Engineer: The target is precorrin-6y C5,15-methyltransferase (decarboxylating) subunit CbiE, from Bacillota: MNPVRGKLTIVGCGPGGREYLTVQAGLAVQKAELLCGPQFLLDLFPGAKTQRVVVGADAWQVVDLVGSKIEAYRVVLLVTGDPGLHSLAQPVIRLLGRDRVQIVPGISSTQLAFAHLALPWEQARFFSLHGVREELVPAILQQFSVAPVGALLCSPTWTPRRVLEQIADVAGYRTVHVLSDLGRSSEYRISGRVANLALWAQGSGRSLVILTED

The starting binder is a nanobody, numbered sequentially along its chain: EVQLVESGGGLVQPGGSLRLSCAASGFTVSSYNMAWFRQAPGKEREGVSGIFPDDGSIYYADSVKGRFTISSDNAKNTVYLQMNSLRPEDTAVYYCARKNKRSKRRSTIKAFDYWGKGTLVTVSS

Modelled complex:
Amino acid sequence: MNPVRGKLTIVGCGPGGREYLTVQAGLAVQKAELLCGPQFLLDLFPGAKTQRVVVGADAWQVVDLVGSKIEAYRVVLLVTGDPGLHSLAQPVIRLLGRDRVQIVPGISSTQLAFAHLALPWEQARFFSLHGVREELVPAILQQFSVAPVGALLCSPTWTPRRVLEQIADVAGYRTVHVLSDLGRSSEYRISGRVANLALWAQGSGRSLVILTED
Amino acid sequence: EVQLVESGGGLVQPGGSLRLSCAASGFTVSSYNMAWFRQAPGKEREGVSGIFPDDGSIYYADSVKGRFTISSDNAKNTVYLQMNSLRPEDTAVYYCARKNKRSKRRSTIKAFDYWGKGTLVTVSS
Repeated sequence: MNPVRGKLTIVGCGPGGREYLTVQAGLAVQKAELLCGPQFLLDLFPGAKTQRVVVGADAWQVVDLVGSKIEAYRVVLLVTGDPGLHSLAQPVIRLLGRDRVQIVPGISSTQLAFAHLALPWEQARFFSLHGVREELVPAILQQFSVAPVGALLCSPTWTPRRVLEQIADVAGYRTVHVLSDLGRSSEYRISGRVANLALWAQGSGRSLVILTED
Repeated sequence: EVQLVESGGGLVQPGGSLRLSCAASGFTVSSYNMAWFRQAPGKEREGVSGIFPDDGSIYYADSVKGRFTISSDNAKNTVYLQMNSLRPEDTAVYYCARKNKRSKRRSTIKAFDYWGKGTLVTVSS
């Protein structure tokens, strides 16, 4: 899908390595007249003559920057992973309107985690603790703990260790995988039984906890 | 009666090595999840390494990975901790512990129901 005037094109860049870029992502960036994103994603596209603007995670900043420019220029916004999963894309779409956005997908951390485990994930249930109010967390963890295959995104306050400790009464005998920073040099993986793994699990940044069938 | 007796601690220079032993009696060591913990003065007790038959795993704390090796000798009913490339921050009392086989408690120190008295390791120049 090529960038067009009248719409913001949001491009998923995967975990941050050039080898995870789709051909479609590369083509979209090649045709952009204005390229926006965090510096480390902009660095994936050296040699582009396109005007570059560094933006952070503030959707209002992005919309202020691009809102009037999309009528005159082909504007691309770079995001990590896939725009549909815990991306700056969602608040930008909400502010700008779905009819003024188009999406180029990328490789999500969830997709990469199931690829590393060589597991089918069509029936997997997806949960997230990111940005969730503390009073809602127990209900989410209860649902996660009984899912036959579940993938849960941790948060800074709900680390993999804390999650494993909370679900041990229900899911203690189940096989679990903790995966962090997949596709990066700091990649971390540990697997075991829920009841055993909390003492040993370490997680930095955003981690995934995956419960599987035995 | 279940007992765990640690030995092999002592004074060693940085870069040196020690091998800790945990002689178990009253149960078969290969049937239980076993772990080494350590406690430095003024600090909380922390996990060092585990050999867990129930999921077939060996675990290491990040701070010791690559330097320490846990093993067992079923004929001697003993768990070992080989400690190489020792650093001053490894100075602690080292404890051997057995996880409760039927505990559904969270994977924490509280799930370990039998402990040795500990063996002191001092790493100092």

Analyst: Every structure and binding outcome here is a computer prediction rather than a laboratory measurement.

Engineer: Would changing the binder's Asp55 to Pro disrupt binding?

Analyst: Yes, predicted binding weakens. In the reference, our best design so far, this CDR2 aspartate lies against the target's Arg193 and hydrogen bonds to its Asn196. Proline lacks both the negative charge and the bonding group, which may be why the candidate has no reliable placement.

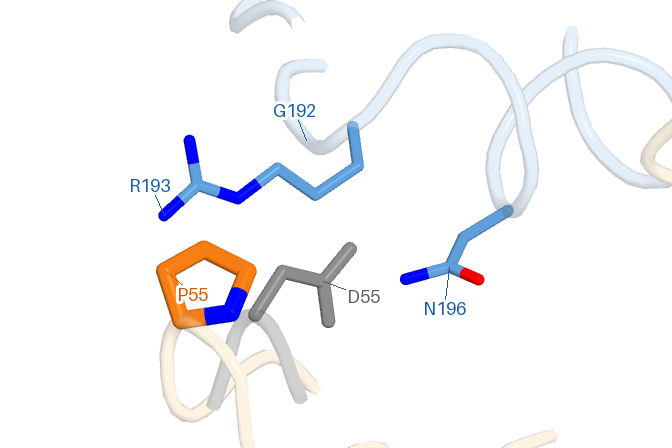
Asp55 to Pro near the target's Arg193 and Asn196, with the old side chain gray, the new one orange and target residues blue. Throughout, dashed lines are the polar contacts of just the one model drawn; the discussion ignores those that don't recur across predictions.

Engineer: What is the consequence of Ala35 to Gly, Tyr59 to Lys and Ser107 to Gly together?

Analyst: Decline, and a steep one in the prediction. The binder's Ala35 touches the target's Trp200, Tyr59 covers its Ile190, Leu197 and Trp200, and Ser107 hydrogen bonds to its Ala195, Asn196 and Leu199. The candidate's position becomes uncertain. Losing nonpolar surface could matter, but no substitution can be singled out.

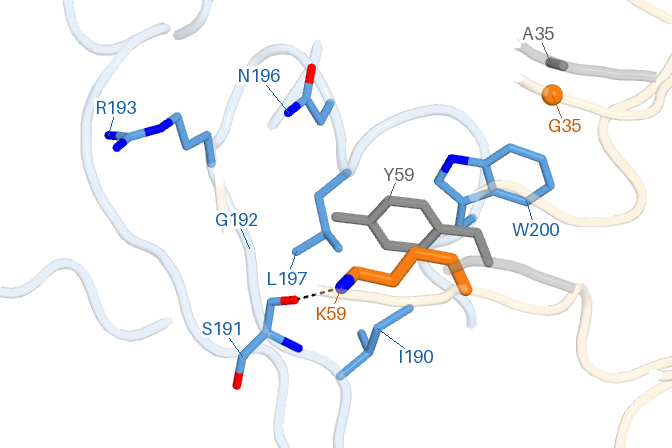
Tyr59 to Lys and Ala35 to Gly, with the target's Ile190, Leu197 and Trp200.

Engineer: Is the binder improved by Asp54 to Glu, Asp55 to Ala and Phe112 to Tyr?

Analyst: It appears not; modelled binding worsens. Both binder aspartates hydrogen bond to the target's Asn196, while Phe112 in CDR3 rests on its Leu199. The candidate lengthens one acid, removes the other and adds a hydroxyl at a nonpolar contact. Any of these might explain why it finds no clear docking position.

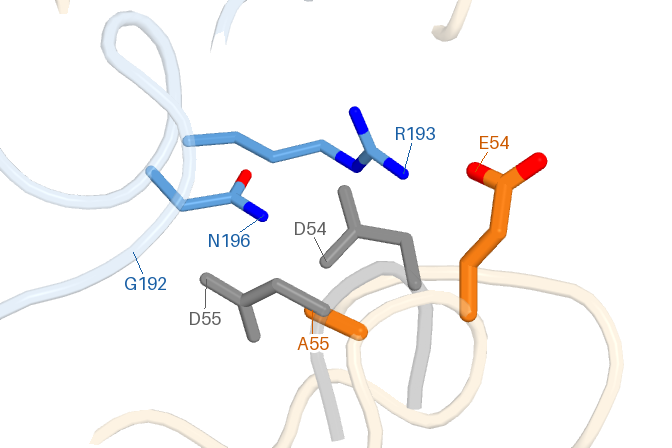
Asp55 to Ala and Asp54 to Glu, with the target's Arg193 and Asn196.

Engineer: What is the impact of Ser107 to Ile on binding strength?

Analyst: Predicted strength drops sharply. This CDR3 serine sits close against a target helix, its backbone bonding to those of Ala195 and Leu199. A bulky, branched isoleucine probably cannot fit so near, though the candidate's placement is too uncertain to show a clash.

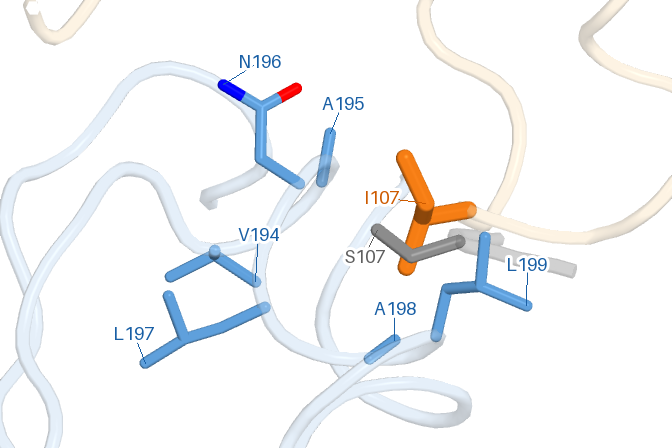
Ser107 to Ile beside the target's Ala195, Asn196 and Leu199.

Engineer: What's the binding outcome of Gly50 to Asn, Phe52 to Gly and Asp55 to Tyr?

Analyst: A large predicted reduction. In the reference's CDR2, Gly50 grazes the target's Trp200 and Phe52 lies across its Asn196 and Trp200. Removing that ring, adding bulk nearby and replacing the acid beside the target's Arg193 leaves no convincing complex. Their separate effects are unknown.

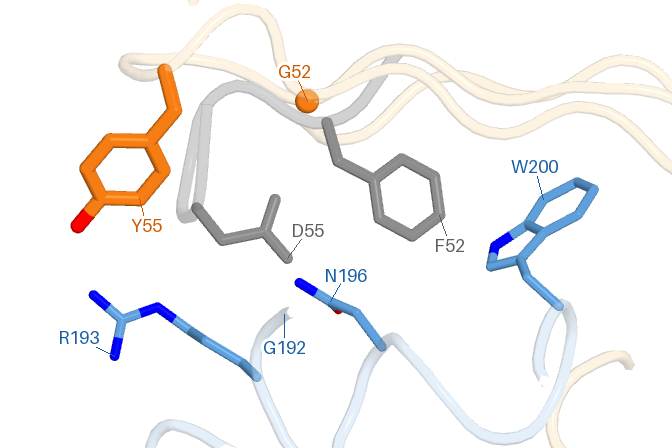
Asp55 to Tyr and Phe52 to Gly, laid onto the earlier design's pose, with the target's Arg193, Asn196 and Trp200.

Engineer: Would Lys99 to Glu disrupt binding?

Analyst: No, predicted binding looks about the same. The CDR3 lysine hydrogen bonds to the target's Asn196 and Ala195 backbone, whereas glutamate only brushes Asn196. The binder's Asn33 and Ser107 also lose bonds to Asn196, and its Thr108 leaves the target's Glu165. These contacts seem dispensable, though they don't explain why. The starting design remains the reference.

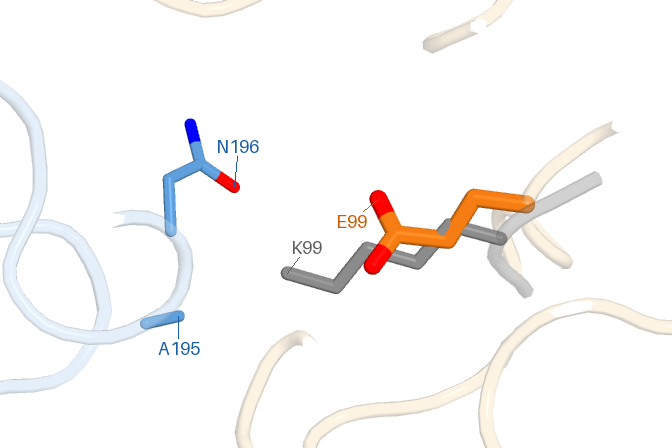
Lys99 to Glu near the target's Ala195 and Asn196.

Engineer: How would you sum up Asp55 to Gln?

Analyst: Decline, computed to be severe, with no dependable binding position. Glutamine can still form hydrogen bonds, but it is longer and uncharged. Polarity alone seems insufficient beside the target's Arg193 and Asn196, where aspartate's charge or short reach may be needed.

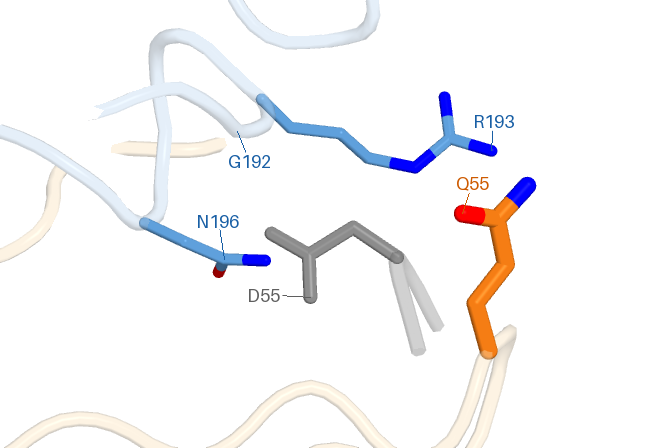
Asp55 to Gln, laid onto the earlier design's pose, with the target's Arg193 and Asn196.

Engineer: Does Phe52 to Asn improve the binder?

Analyst: It appears not; predicted binding is far worse, and the docking is unresolved. A small polar amide cannot cover the target's Trp200 and Asn196 as the phenyl ring does. Since this substitution stands alone, it suggests the ring is an important support.

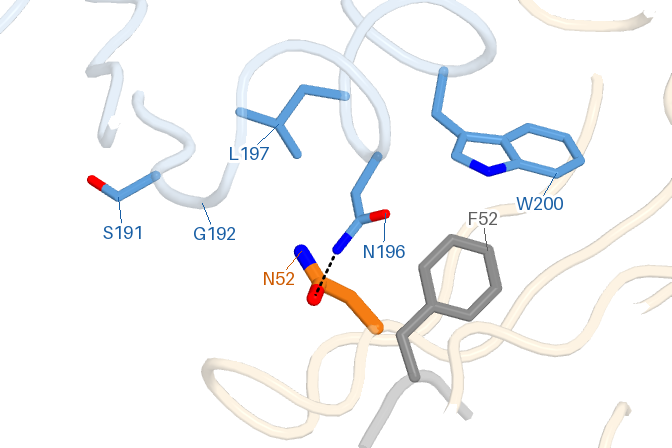
Phe52 to Asn near the target's Asn196 and Trp200.

Engineer: How do Asp54 to Asn, Ser57 to Phe and Tyr59 to Trp affect binding strength?

Analyst: Expected strength falls steeply. In the reference, Asp54 bonds to the target's Asn196, Ser57 makes no lasting contact, and Tyr59 fits against the target's Ile190, Leu197 and Trp200. The larger rings may crowd CDR2, or the lost charge may matter. With no trustworthy arrangement for the candidate, I can't tell which.

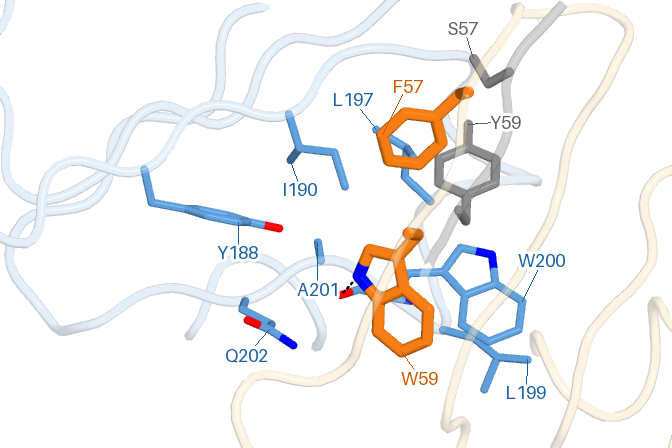
Tyr59 to Trp and Ser57 to Phe, with the target's Ile190, Leu197 and Trp200.

Engineer: What comes of Asp55 to Tyr, Arg106 to Asn and Ser107 to Leu?

Analyst: A large reduction in modelled binding, and no settled placement. The binder's Arg106 lies against the target's Glu165 and Ala168 and bonds to the Glu165 backbone, a reach asparagine probably lacks. But positions 55 and 107 have each proved sensitive alone, so this says little about arginine.

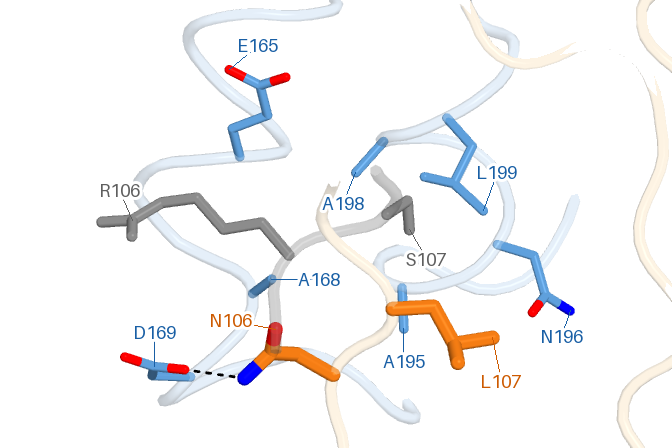
Ser107 to Leu and Arg106 to Asn, with the target's Glu165, Ala168, Ala195 and Leu199.

Engineer: Would Asn33 to His, Arg106 to Tyr and Ser107 to Trp disrupt binding?

Analyst: Yes, the prediction is badly disrupted. Asn33 in CDR1 hydrogen bonds to the target's Asn196, and the other two hold CDR3 against target helices. All become rings, and the complex is left ill defined. Crowding at position 107 would fit the isoleucine result, but isn't isolated here.

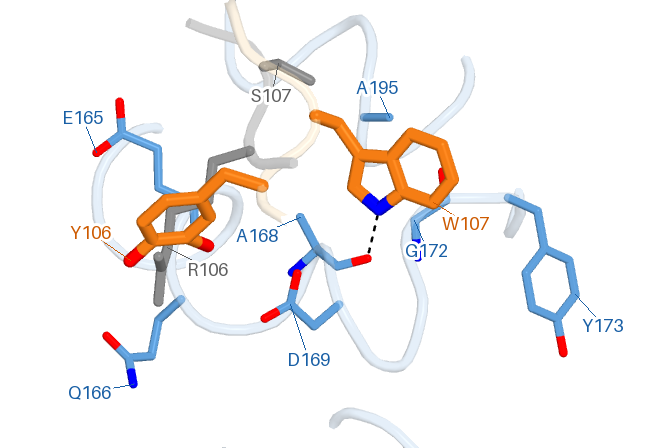
Ser107 to Trp and Arg106 to Tyr, with the target's Glu165, Ala168 and Ala195.

Engineer: What verdict describes Asp54 to Leu?

Analyst: Decline, again a large one by prediction. Leucine branches like aspartate but cannot hydrogen bond to the target's Asn196, and the candidate has no clear position. The candidates containing glutamate or asparagine here also fared worse, although amid other changes, so aspartate itself may be preferred.

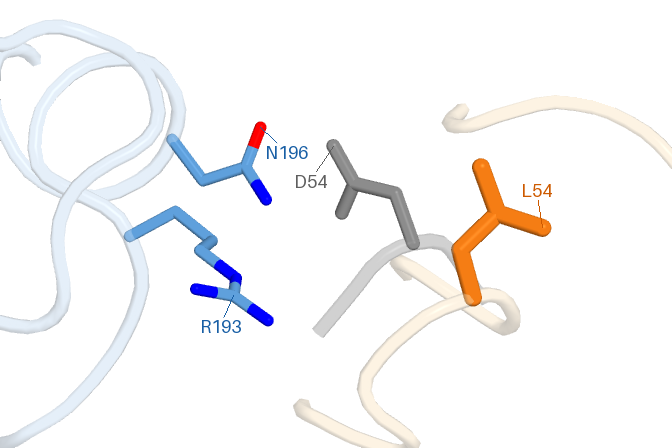
Asp54 to Leu near the target's Arg193 and Asn196.

Engineer: Is the binder improved by Thr108 to Gly?

Analyst: It appears so; predicted binding improves. The CDR3 threonine rests on the target's Glu165, while glycine just skims its Ala195 and Leu199. The binder's Arg106 loses its bond to the Glu165 backbone, and Ser107 gives up backbone bonds to Ala195 and Asn196. The contacts don't explain the gain, though glycine may let the loop settle with less strain. This becomes the reference.

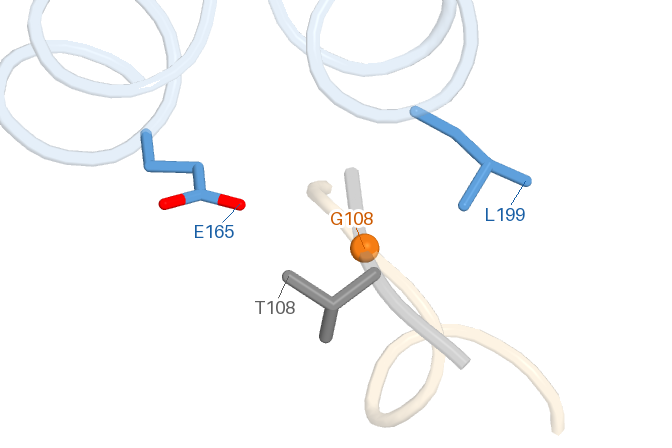
Thr108 to Gly, with the target's Glu165 and Leu199.

Engineer: What does Lys104 to Tyr do to binding strength?

Analyst: Computed strength increases. The CDR3 lysine has no consistent contact, but tyrosine lies against the target's Gly172, Tyr173, Arg193 and Ala195. Its broad ring probably buries surface that the flexible, charged lysine leaves exposed. Although the binder's Lys99 loses its bond to the target's Asn196, this is the new reference, with Gly108 retained.

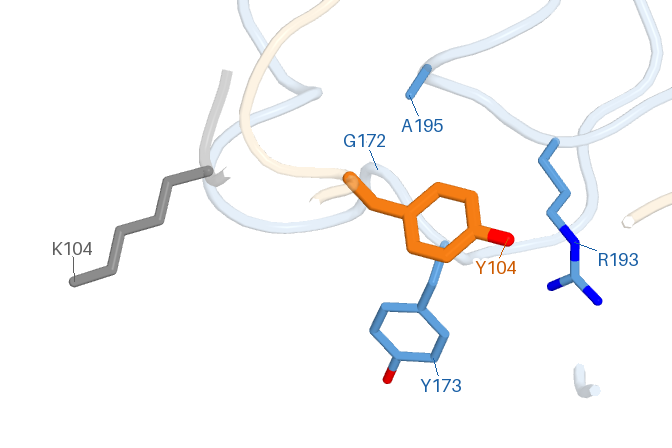
Lys104 to Tyr, the old binder laid onto the new pose, with the target's Gly172, Tyr173, Arg193 and Ala195.

Engineer: What's the outcome of Phe52 to Tyr, Ser57 to Asn and Lys99 to Glu?

Analyst: A predicted improvement. The binder's Tyr52 keeps the ring against the target's Asn196 and Trp200 and adds a hydrogen bond to Trp200. Asn57 bonds to the backbone of the target's Ser191, which serine only grazes. Position 99 brushes Asn196 either way. The new bonds are a plausible cause, but the credit can't be divided. All three substitutions join the reference.

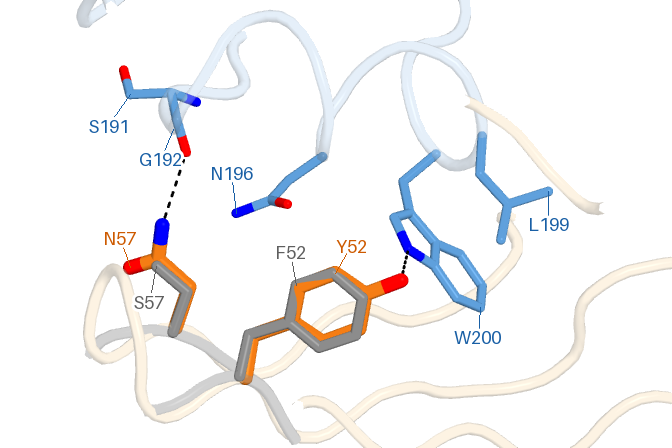
Phe52 to Tyr and Ser57 to Asn, with the target's Ser191, Asn196 and Trp200.

Engineer: Would Asp55 to Gly disrupt binding?

Analyst: Yes, heavily, according to the prediction. Glycine holds on to neither Arg193 nor Asn196 of the target. The binder's Tyr59 gains a bond to the target's Ser191 backbone, which apparently cannot compensate. As with proline and glutamine, losing the short acid seems costly, so Asp55 stays.

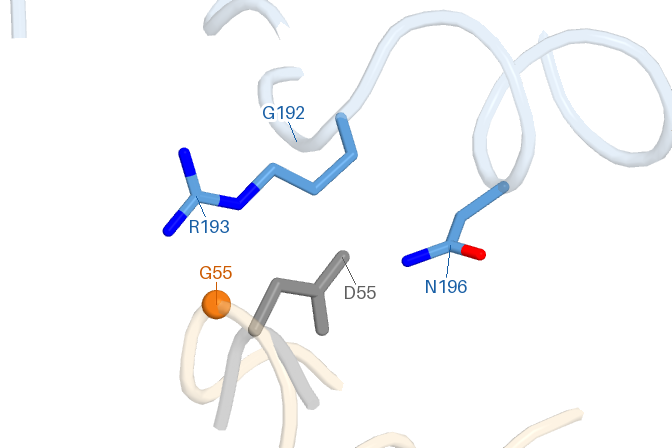
Asp55 to Gly near the target's Arg193 and Asn196.

Engineer: And Tyr59 to Ile?

Analyst: Decline, as modelled. Isoleucine still touches the target's Ile190 and Trp200 but loses tyrosine's contact with Asn196 and Leu197. The binder's Asn33 gains a bond to Asn196, and its Asp55 gains contact with the target's Gly192 and a bond to the Arg193 backbone. Even so, the ring's wider coverage seems to matter more, and Tyr59 stays.

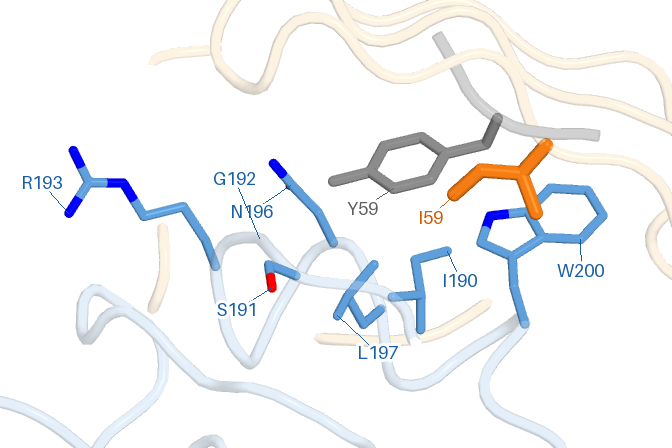
Tyr59 to Ile, with the target's Ile190, Asn196, Leu197 and Trp200.

Engineer: Which design is best overall?

Analyst: The one combining Phe52 to Tyr, Ser57 to Asn, Lys99 to Glu, Lys104 to Tyr and Thr108 to Gly. Its predicted binding is far better than the starting design's, with moderate confidence in the interface.

Its sequence is: EVQLVESGGGLVQPGGSLRLSCAASGFTVSSYNMAWFRQAPGKEREGVSGIYPDDGNIYYADSVKGRFTISSDNAKNTVYLQMNSLRPEDTAVYYCARENKRSYRRSGIKAFDYWGKGTLVTVSS

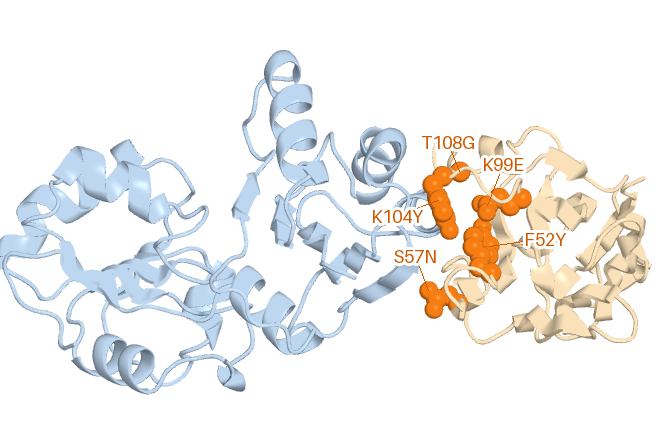
The final complex, with the target pale blue, the binder pale orange and side chains that differ from the start as orange spheres.

Engineer: So what does this target want from a binder?

Analyst: The predictions favor a binder centered on the target's Asn196 and Trp200, with CDR2 carrying much of the interface. They favor aspartates at binder positions 54 and 55, both bonding to Asn196, with the latter beside Arg193. Aromatic rings suit positions 52 and 59, covering Trp200 and nearby Ile190 and Leu197. The hydroxyl of Tyr52 and the amide of Asn57 may add useful bonds, though they are only seen together.

In CDR3, the predictions favor tyrosine at 104 against the target's Gly172, Tyr173 and Ala195, a small serine at 107 and glycine at 108. Position 99 tolerates either charge. From the framework, Phe37 and Asp62 touch the target's Leu199 and Gln202, but their importance is untested.

The predictions argue against replacing either CDR2 aspartate, giving up the rings at 52 or 59, or putting bulk at 107. They also warn against judging by hydrogen bonds alone, since a candidate can lose some and improve, or gain some and decline.